A phenylalanine on a loop of human T cell receptor beta variable 16 anchors this site, meeting three hydrophobic side chains of an antibody Fv.

Target: EEVAQTPKHLVRGEGQKAKLYCAPIKGHSYVFWYQQVLKNEFKFLISFQNENVFDETGMPKERFSAKCLPNSPCSLEIQATKLEDSAVYFCASSQ

Starting Fv: VH: QVQLQQSGAELAKPGASVNLSCKASGYNIEIYALHWVKQRPGQGLEWIGYILAILGVISYNQQFKDKATLTADKSSSTAYMQLSRLTYEDSSVYYCARVTVVRGSNSSFMGVWGTGTTVTVSS VL: DVLMTQIPLSLPVSLGDQASISCRSSQNLLYSLGNNYLEWYLQKPGQSPKLLIYKGSNRASGVPDRFSGSGSGTDFTLKISRVEAEDLGVYYCFQSFHEPYTFGSGTKLEIK

Here is the predicted structure of the unmutated complex.
Amino acid sequence: EEVAQTPKHLVRGEGQKAKLYCAPIKGHSYVFWYQQVLKNEFKFLISFQNENVFDETGMPKERFSAKCLPNSPCSLEIQATKLEDSAVYFCASSQ
Amino acid sequence: QVQLQQSGAELAKPGASVNLSCKASGYNIEIYALHWVKQRPGQGLEWIGYILAILGVISYNQQFKDKATLTADKSSSTAYMQLSRLTYEDSSVYYCARVTVVRGSNSSFMGVWGTGTTVTVSS
Amino acid sequence: DVLMTQIPLSLPVSLGDQASISCRSSQNLLYSLGNNYLEWYLQKPGQSPKLLIYKGSNRASGVPDRFSGSGSGTDFTLKISRVEAEDLGVYYCFQSFHEPYTFGSGTKLEIK
Repeated sequence: EEVAQTPKHLVRGEGQKAKLYCAPIKGHSYVFWYQQVLKNEFKFLISFQNENVFDETGMPKERFSAKCLPNSPCSLEIQATKLEDSAVYFCASSQ
Repeated sequence: QVQLQQSGAELAKPGASVNLSCKASGYNIEIYALHWVKQRPGQGLEWIGYILAILGVISYNQQFKDKATLTADKSSSTAYMQLSRLTYEDSSVYYCARVTVVRGSNSSFMGVWGTGTTVTVSS
Repeated sequence: DVLMTQIPLSLPVSLGDQASISCRSSQNLLYSLGNNYLEWYLQKPGQSPKLLIYKGSNRASGVPDRFSGSGSGTDFTLKISRVEAEDLGVYYCFQSFHEPYTFGSGTKLEIK
């Protein structure tokens, strides 16, 4: 399969920092992060091609950051989480 | 510029199947949910379902579960809806619509719509 | 299924009038923190639908400020403060909280 998903990460917006990790399948150059508030609601947040942001259309302007480094899993970080951040987060990778 | 180009009008007989296409340009078809909507002549809108291909997610309105099959093909940047066992009730315009996300909030909506494909079922 | 009732079904107006369209949901559409999963779409003659309002009250990009959405939970209203010719068409409310997602029956805004 050309697409892989990480385990889902439940975030409860209680004021603390959340840092989530994603390890793409070896050979995959694209990584995608999603936010799921409702069962059938999947909001695209950000995508990377290798280490570079490819599309950040869905990323909140404050408190959220993401990065992919050559020798580390990709990460998504939420500073000072709020109730509005409460959701399941996960990533997918593709070639 | 994001665009959705839908296939041309279809004329089919009762009992047949048709395969409607929705070709995306300006973005990767897999990463945003793509909805399908039915509109009978002179009538309102009815939600059929959506596909979010990168995650392998397909959700159907139960009324269409045995009628519509949603797929997407990354290499051609095209989504498809197959309508099976056609009846006169399936004569409609069918739209595809891509989700648009709002940066800075958790909101999304059907922001980019295709031009629609008219399906006519007649003997 | 969630029934979305729109009133009126037909709304004849003169240009410059205020118009008001009601949408009532048979089930609650309010999720946490004021998130109403209610959208308004306009379909002009011969065109595909176009988003006007999301989350009950937020105008989509490029939508004139004469359009406003209000309401919460089960009762929602779309208002047009000064109707222009480009506003004519059929308005639909849409809920995306309970599957299957459902549209209202539509309100046709037309010149009297």

That phenylalanine is F42. Antibody residues carry H: for heavy or L: for light, numbered sequentially along each chain, and target residues have no prefix. Every structure and outcome here is computed, not measured. Each design is compared with the reference, the best design so far.

What does H:V57G + H:S105W + H:S108N do? H:V57 rests against F42, H:S105 makes a backbone hydrogen bond to K43, and H:S108 grazes E41.

Prediction: Predicted affinity is lower. H:W105 keeps the backbone bond and H:N108 bonds to the F42 backbone, but glycine leaves the ring, plausibly costing hydrophobic burial.

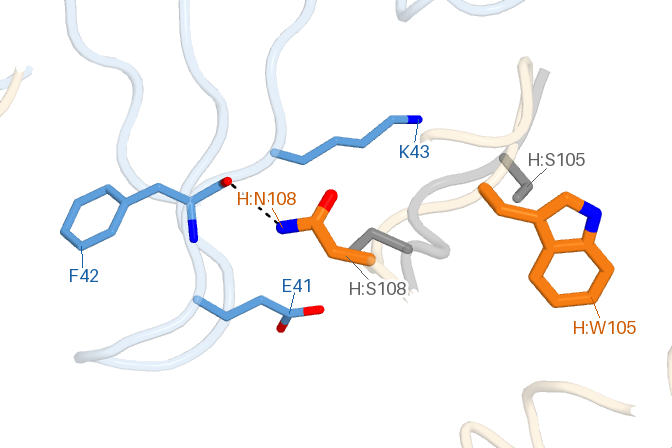
H:S108N and H:S105W near E41, F42 and K43, with old side chains gray, new ones orange and target residues blue. Only one of the repeated predictions is pictured each time, with dashes for its possible hydrogen bonds; a bond that most other predictions lack is treated as absent in the text.

How does H:I31Y + H:V102T + H:S107D fare? H:I31, in CDR-H1, touches F32 and F44 and bonds through its backbone to Y34. H:V102 has a backbone bond to K43, which H:S107 skims.

Prediction: The modelled interaction gets weaker. Tyrosine keeps F32 and Y34 but loses F44, and H:T102 loses the K43 bond. Either loss could matter.

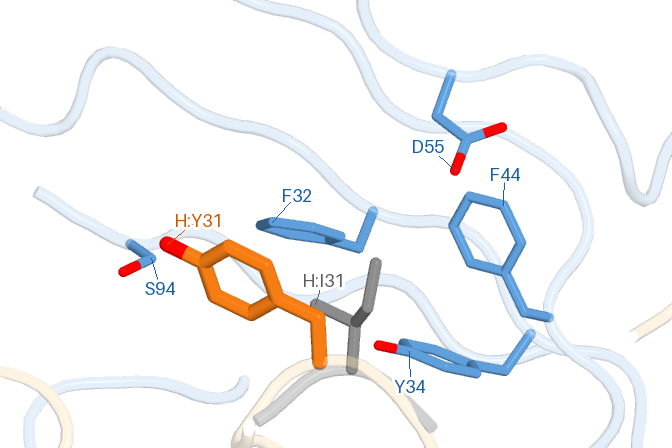
H:I31Y beside F32, Y34 and F44.

What about H:S107D + L:L33I + L:Y101K? L:L33 lies against helix residues L83 and E84, while H:S107 and L:Y101 only brush K43 and N40.

Prediction: Predicted affinity is about the same, and the reference stays. Isoleucine lets go of the helix, suggesting that this contact contributes little.

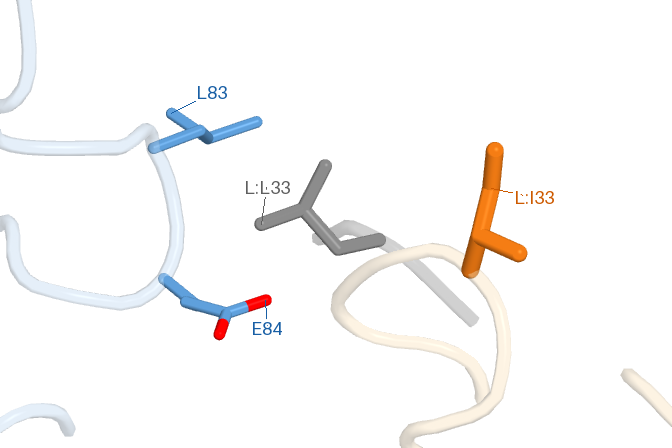
L:L33I beside L83 and E84.

What follows from H:A33Q + H:V102T + H:S108Q + L:S96R? H:A33 has no steady contact, H:V102 bonds to K43, and H:S108 and L:S96 graze E41 and L38.

Prediction: The modelled interaction gets stronger, making this the reference. H:Q33 bonds to the N40 backbone, H:Q108 bonds to E41 and touches K43, H:T102 keeps its bond, and L:R96 skims E41. Longer polar side chains probably reach this loop more easily.

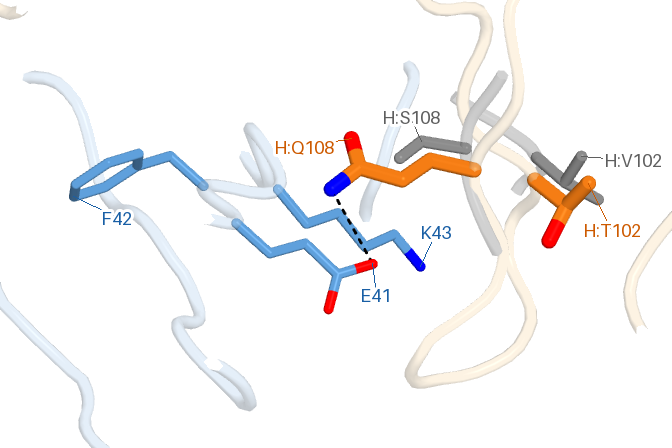
H:S108Q and H:V102T near E41, F42 and K43.

How does H:E30F + H:Y32H + H:V99Q compare? Of the old residues, only H:Y32 has a steady contact, with F44.

Prediction: Predicted affinity is higher, and all three mutations carry forward. Histidine keeps F44, H:Q99 brushes F42, and H:F30 makes no steady contact. H:Q33 gains a bond to the F42 backbone, so the benefit may be indirect.

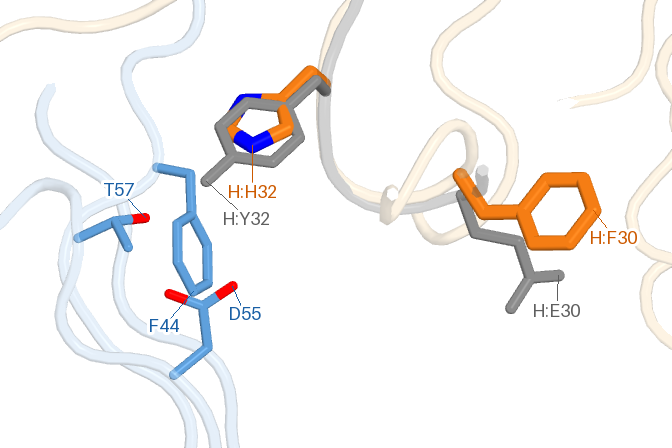
H:Y32H and H:E30F with F44, D55 and T57.

What happens with H:I31Y + H:I58T + H:S107D? H:I31 meets F32, F44 and Y34, while the other two have no steady partner.

Prediction: The modelled interaction gets much weaker. Tyrosine again loses F44, H:D107 skims K43, and H:L55 leaves Y34. H:T58 makes no steady contact, and the contacts hardly explain so large a drop.

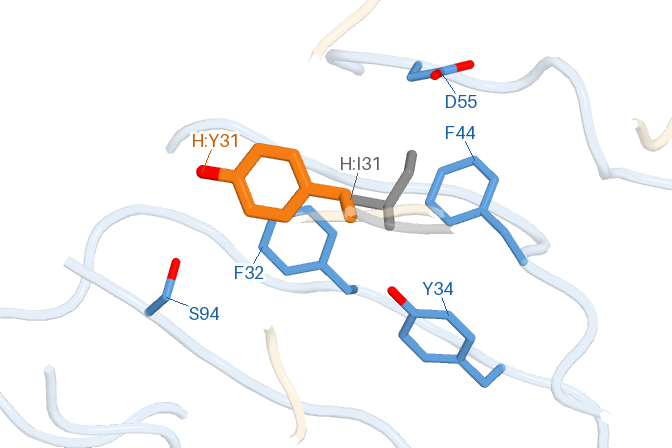
H:I31Y with F32, Y34 and F44.

And H:I31Y + H:V57K + H:S107D? Here the third changed position, H:V57, starts against F42.

Prediction: Predicted affinity is essentially unchanged, so the reference holds. Lysine lies along F42 and F90, presumably using its hydrocarbon stem, and H:D107 forms a salt bridge with K43. These gains may offset losses that include the F44 contact at H:31.

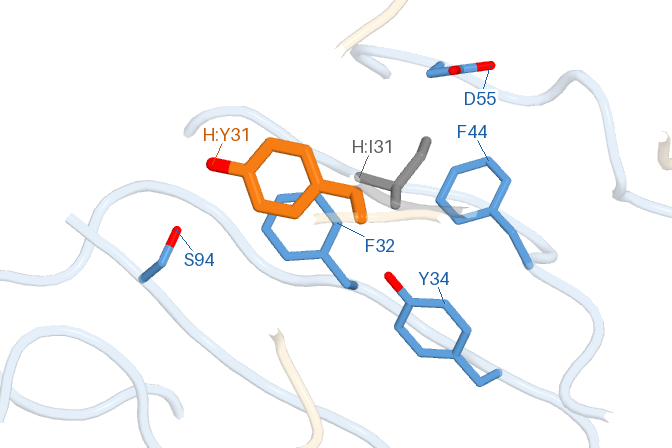
H:I31Y near F32, F44 and S94.

Where does H:I31Y + H:S107D + L:E99S lead? Alongside the same heavy-chain pair, this replaces a CDR-L3 glutamate that touches N40.

Prediction: Predicted affinity is lower. The K43 salt bridge forms, but serine leaves N40, H:Y31 lacks F44, and H:L55 loses F90. The charge pair seemingly cannot compensate.

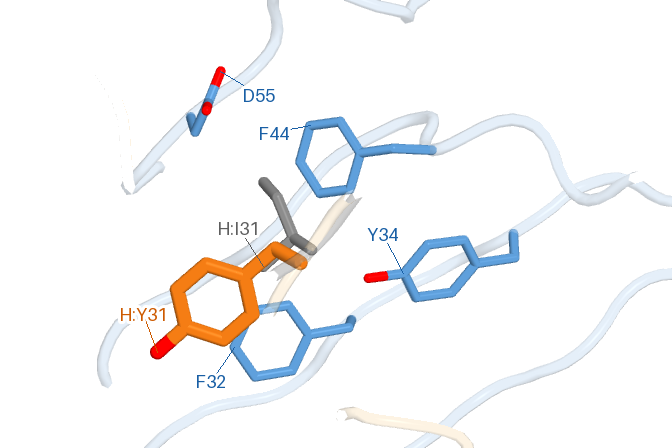
H:I31Y among F32, Y34, F44 and D55.

What comes of H:L55Y + H:G104L + L:Y31R + L:Y101K? H:L55 nestles among Q5, Y34, F42 and F90, and H:G104 has a backbone bond to K43. L:Y31 covers V37 and L38, while L:Y101 bonds to N40.

Prediction: The modelled interaction gets far weaker, with no reliable placement of the antibody. Crowding at H:55 or H:104 is conceivable, but no new contacts can be trusted.

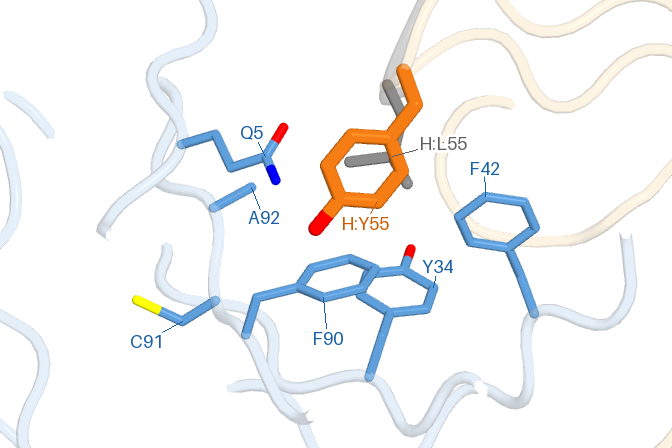
H:L55Y with Q5, Y34, F42 and F90.

How about H:L55I + H:V101F + L:Y31R? H:L55 sits in its aromatic cluster, H:V101 touches K43, and L:Y31 covers V37 and L38.

Prediction: Predicted affinity is lower. Isoleucine keeps the three aromatics, and arginine keeps L38 and bonds to the V37 backbone. H:F101 moves to G58, and bonds to N40, F42 and K43 disappear, perhaps because its bulk shifts CDR-H3.

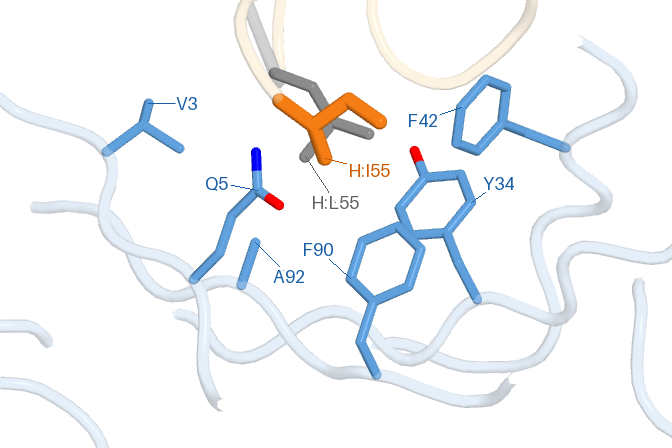
H:L55I near Q5, Y34, F42 and F90.

What does H:L52H + H:V101N + L:Y31D + L:F97L give? H:L52 touches F42 and H:V101 touches K43. Both light-chain rings lie against L38, and L:Y31 also reaches V37.

Prediction: The modelled interaction gets much weaker. Histidine meets Y34 and F42 and asparagine keeps K43, but L:D31 only grazes L38 and L:L97 loses it. Uncovering that hydrophobic residue is a likely cost.

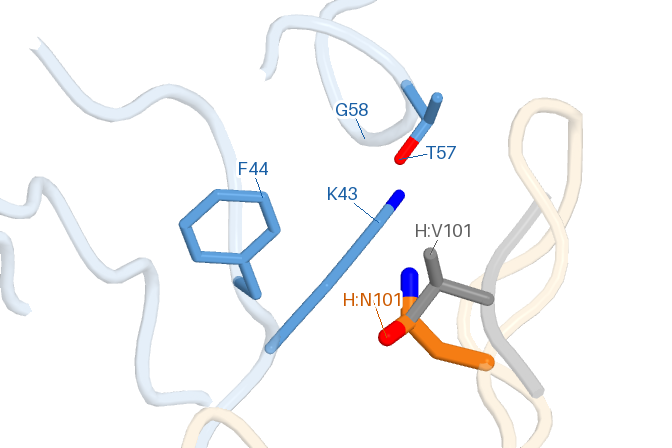
H:V101N with K43, F44, T57 and G58.

What is the effect of H:I31Y + L:L33D + L:E99S? H:I31 meets F32, F44 and Y34, L:L33 touches L83 and E84, and L:E99 touches N40.

Prediction: Predicted affinity is higher, and this becomes the reference. H:Y31 keeps F32 and Y34 and now touches and bonds to S94, while H:Q33 bonds to E41. Both new light-chain residues have only glancing contacts. The earlier H:I31Y designs all carried H:S107D and lacked this S94 bond, so the tyrosine's value probably depends on context.

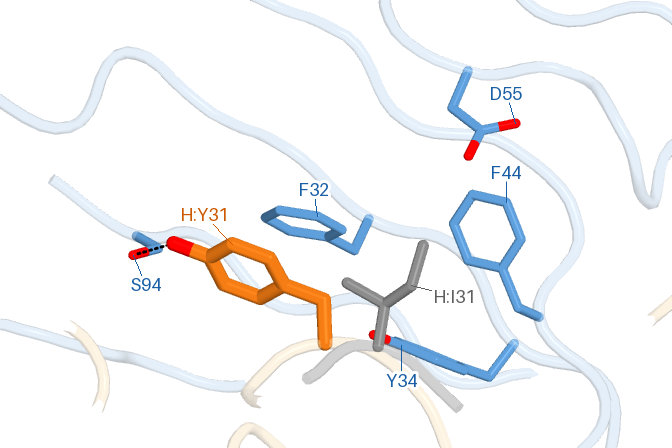
H:I31Y beside F32, Y34 and S94.

How does H:Q33L + H:S105K + H:S107N + L:Y31R perform? H:Q33 bonds to E41 and the F42 backbone, H:S105 touches E84, H:S107 skims K43, and L:Y31 covers V37 and L38.

Prediction: The modelled interaction gets far weaker. H:K105 forms a salt bridge with E84 and L:R31 with E41, but leucine cannot supply the glutamine's hydrogen bonds. Bonds to K43 and F44 also vanish, suggesting a disrupted polar network.

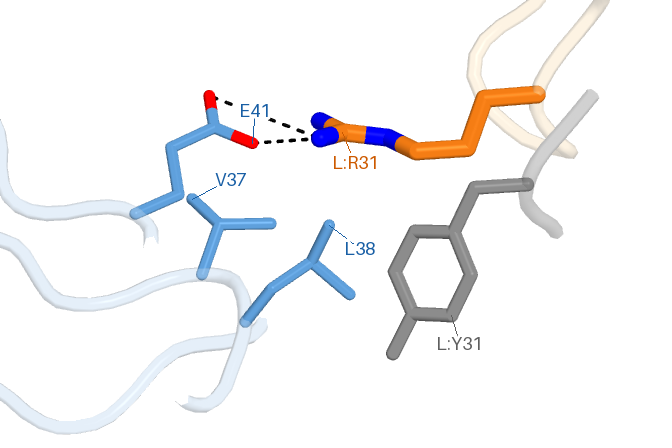
L:Y31R with V37, L38 and E41.

What about H:Y31F + L:Y31W + L:F97S? H:Y31 meets F32 and bonds to Y34 and S94. L:Y31 covers V37 and L38, and L:F97 touches L38 and bonds through its backbone to N40.

Prediction: Predicted affinity is much lower. Phenylalanine keeps its packing but has no hydroxyl for S94, tryptophan retains only L38, and serine loses both partners. The damage may be shared.

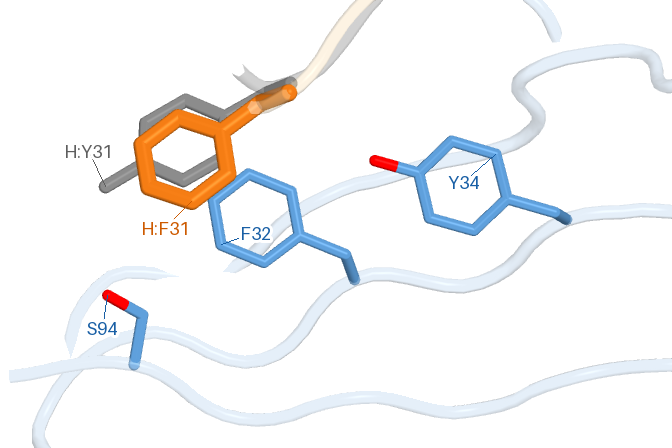
H:Y31F beside F32, Y34 and S94.

What happens with H:Y50L + H:I54V + L:D33N? H:Y50 touches N40 and bonds to its backbone, H:I54 meets F32, Y34 and A92, and L:D33 brushes V37 and E84.

Prediction: The modelled interaction gets much weaker. Leucine touches N40 without bonding, the shorter valine misses A92, and L:N33 stays marginal. Both hydroxyl and reach may matter in CDR-H2.

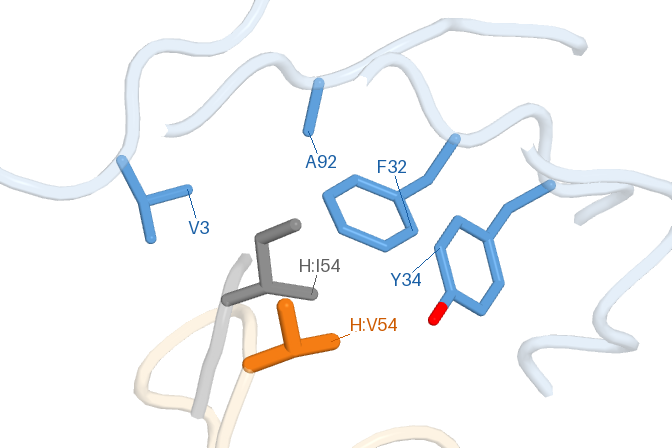
H:I54V near F32, Y34 and A92.

How does H:L52G + H:R103T + H:S105L fare? H:L52 lies against Y34 and F42, H:R103 touches M59 and K61 and bonds to the M59 backbone, and H:S105 touches E84.

Prediction: Predicted affinity is far lower. Glycine abandons both rings, threonine keeps the packing without the bond, and leucine leaves E84. A gap beside F42 is a plausible cause.

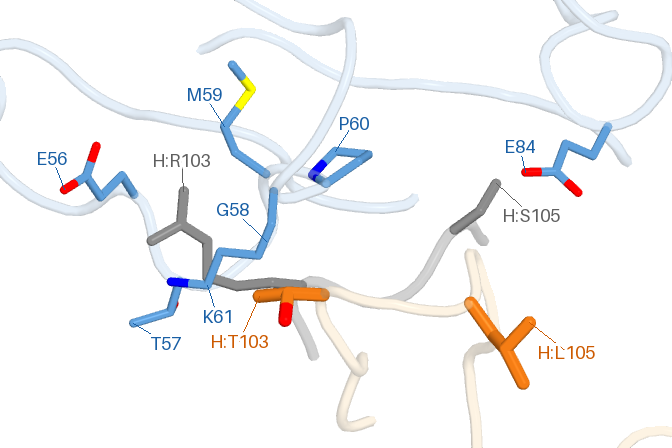
H:R103T and H:S105L with M59, K61 and E84.

The best design is the reference made by H:I31Y + L:L33D + L:E99S, which also inherits H:E30F + H:Y32H + H:A33Q + H:V99Q + H:V102T + H:S108Q + L:S96R. Its predicted affinity is far higher than the start's, with a confidently modelled interface.

Final Fv: VH: QVQLQQSGAELAKPGASVNLSCKASGYNIFYHQLHWVKQRPGQGLEWIGYILAILGVISYNQQFKDKATLTADKSSSTAYMQLSRLTYEDSSVYYCARQTVTRGSNSQFMGVWGTGTTVTVSS VL: DVLMTQIPLSLPVSLGDQASISCRSSQNLLYSDGNNYLEWYLQKPGQSPKLLIYKGSNRASGVPDRFSGSGSGTDFTLKISRVEAEDLGVYYCFQRFHSPYTFGSGTKLEIK

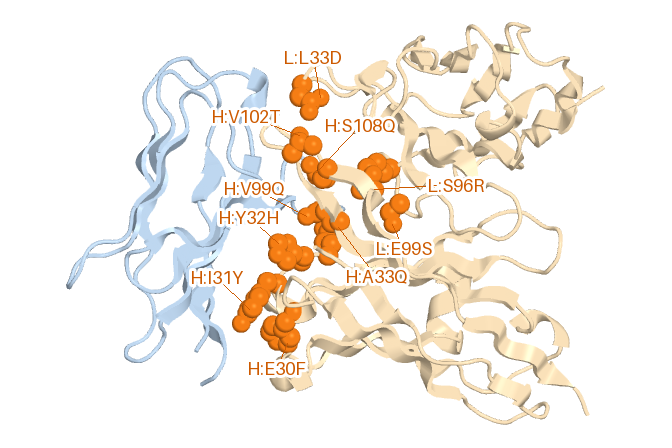
The whole final complex, with the target pale blue, the binder pale orange and side chains that differ from the start as orange spheres.

Because mutations came in groups, preferences at single positions remain inferences. The predictions favor aliphatic side chains at H:52, H:54, H:55 and H:57 against F32, Y34, F42 and F90, though lysine also fits H:57. They favor tyrosine at H:31 when it reaches S94, and tyrosine at L:31 with phenylalanine at L:97 over V37 and L38.

The stretch from N40 to F44 appears to want hydrogen bonds, supplied by H:Q33, H:Y50, H:Q99, L:Y101 and the CDR-H3 backbone. L:R96 pairs with E41, and H:R103 reaches M59. The predictions argue against glycine beside F42, stripping the rings from L38, and trading established hydrogen bonds for new salt bridges.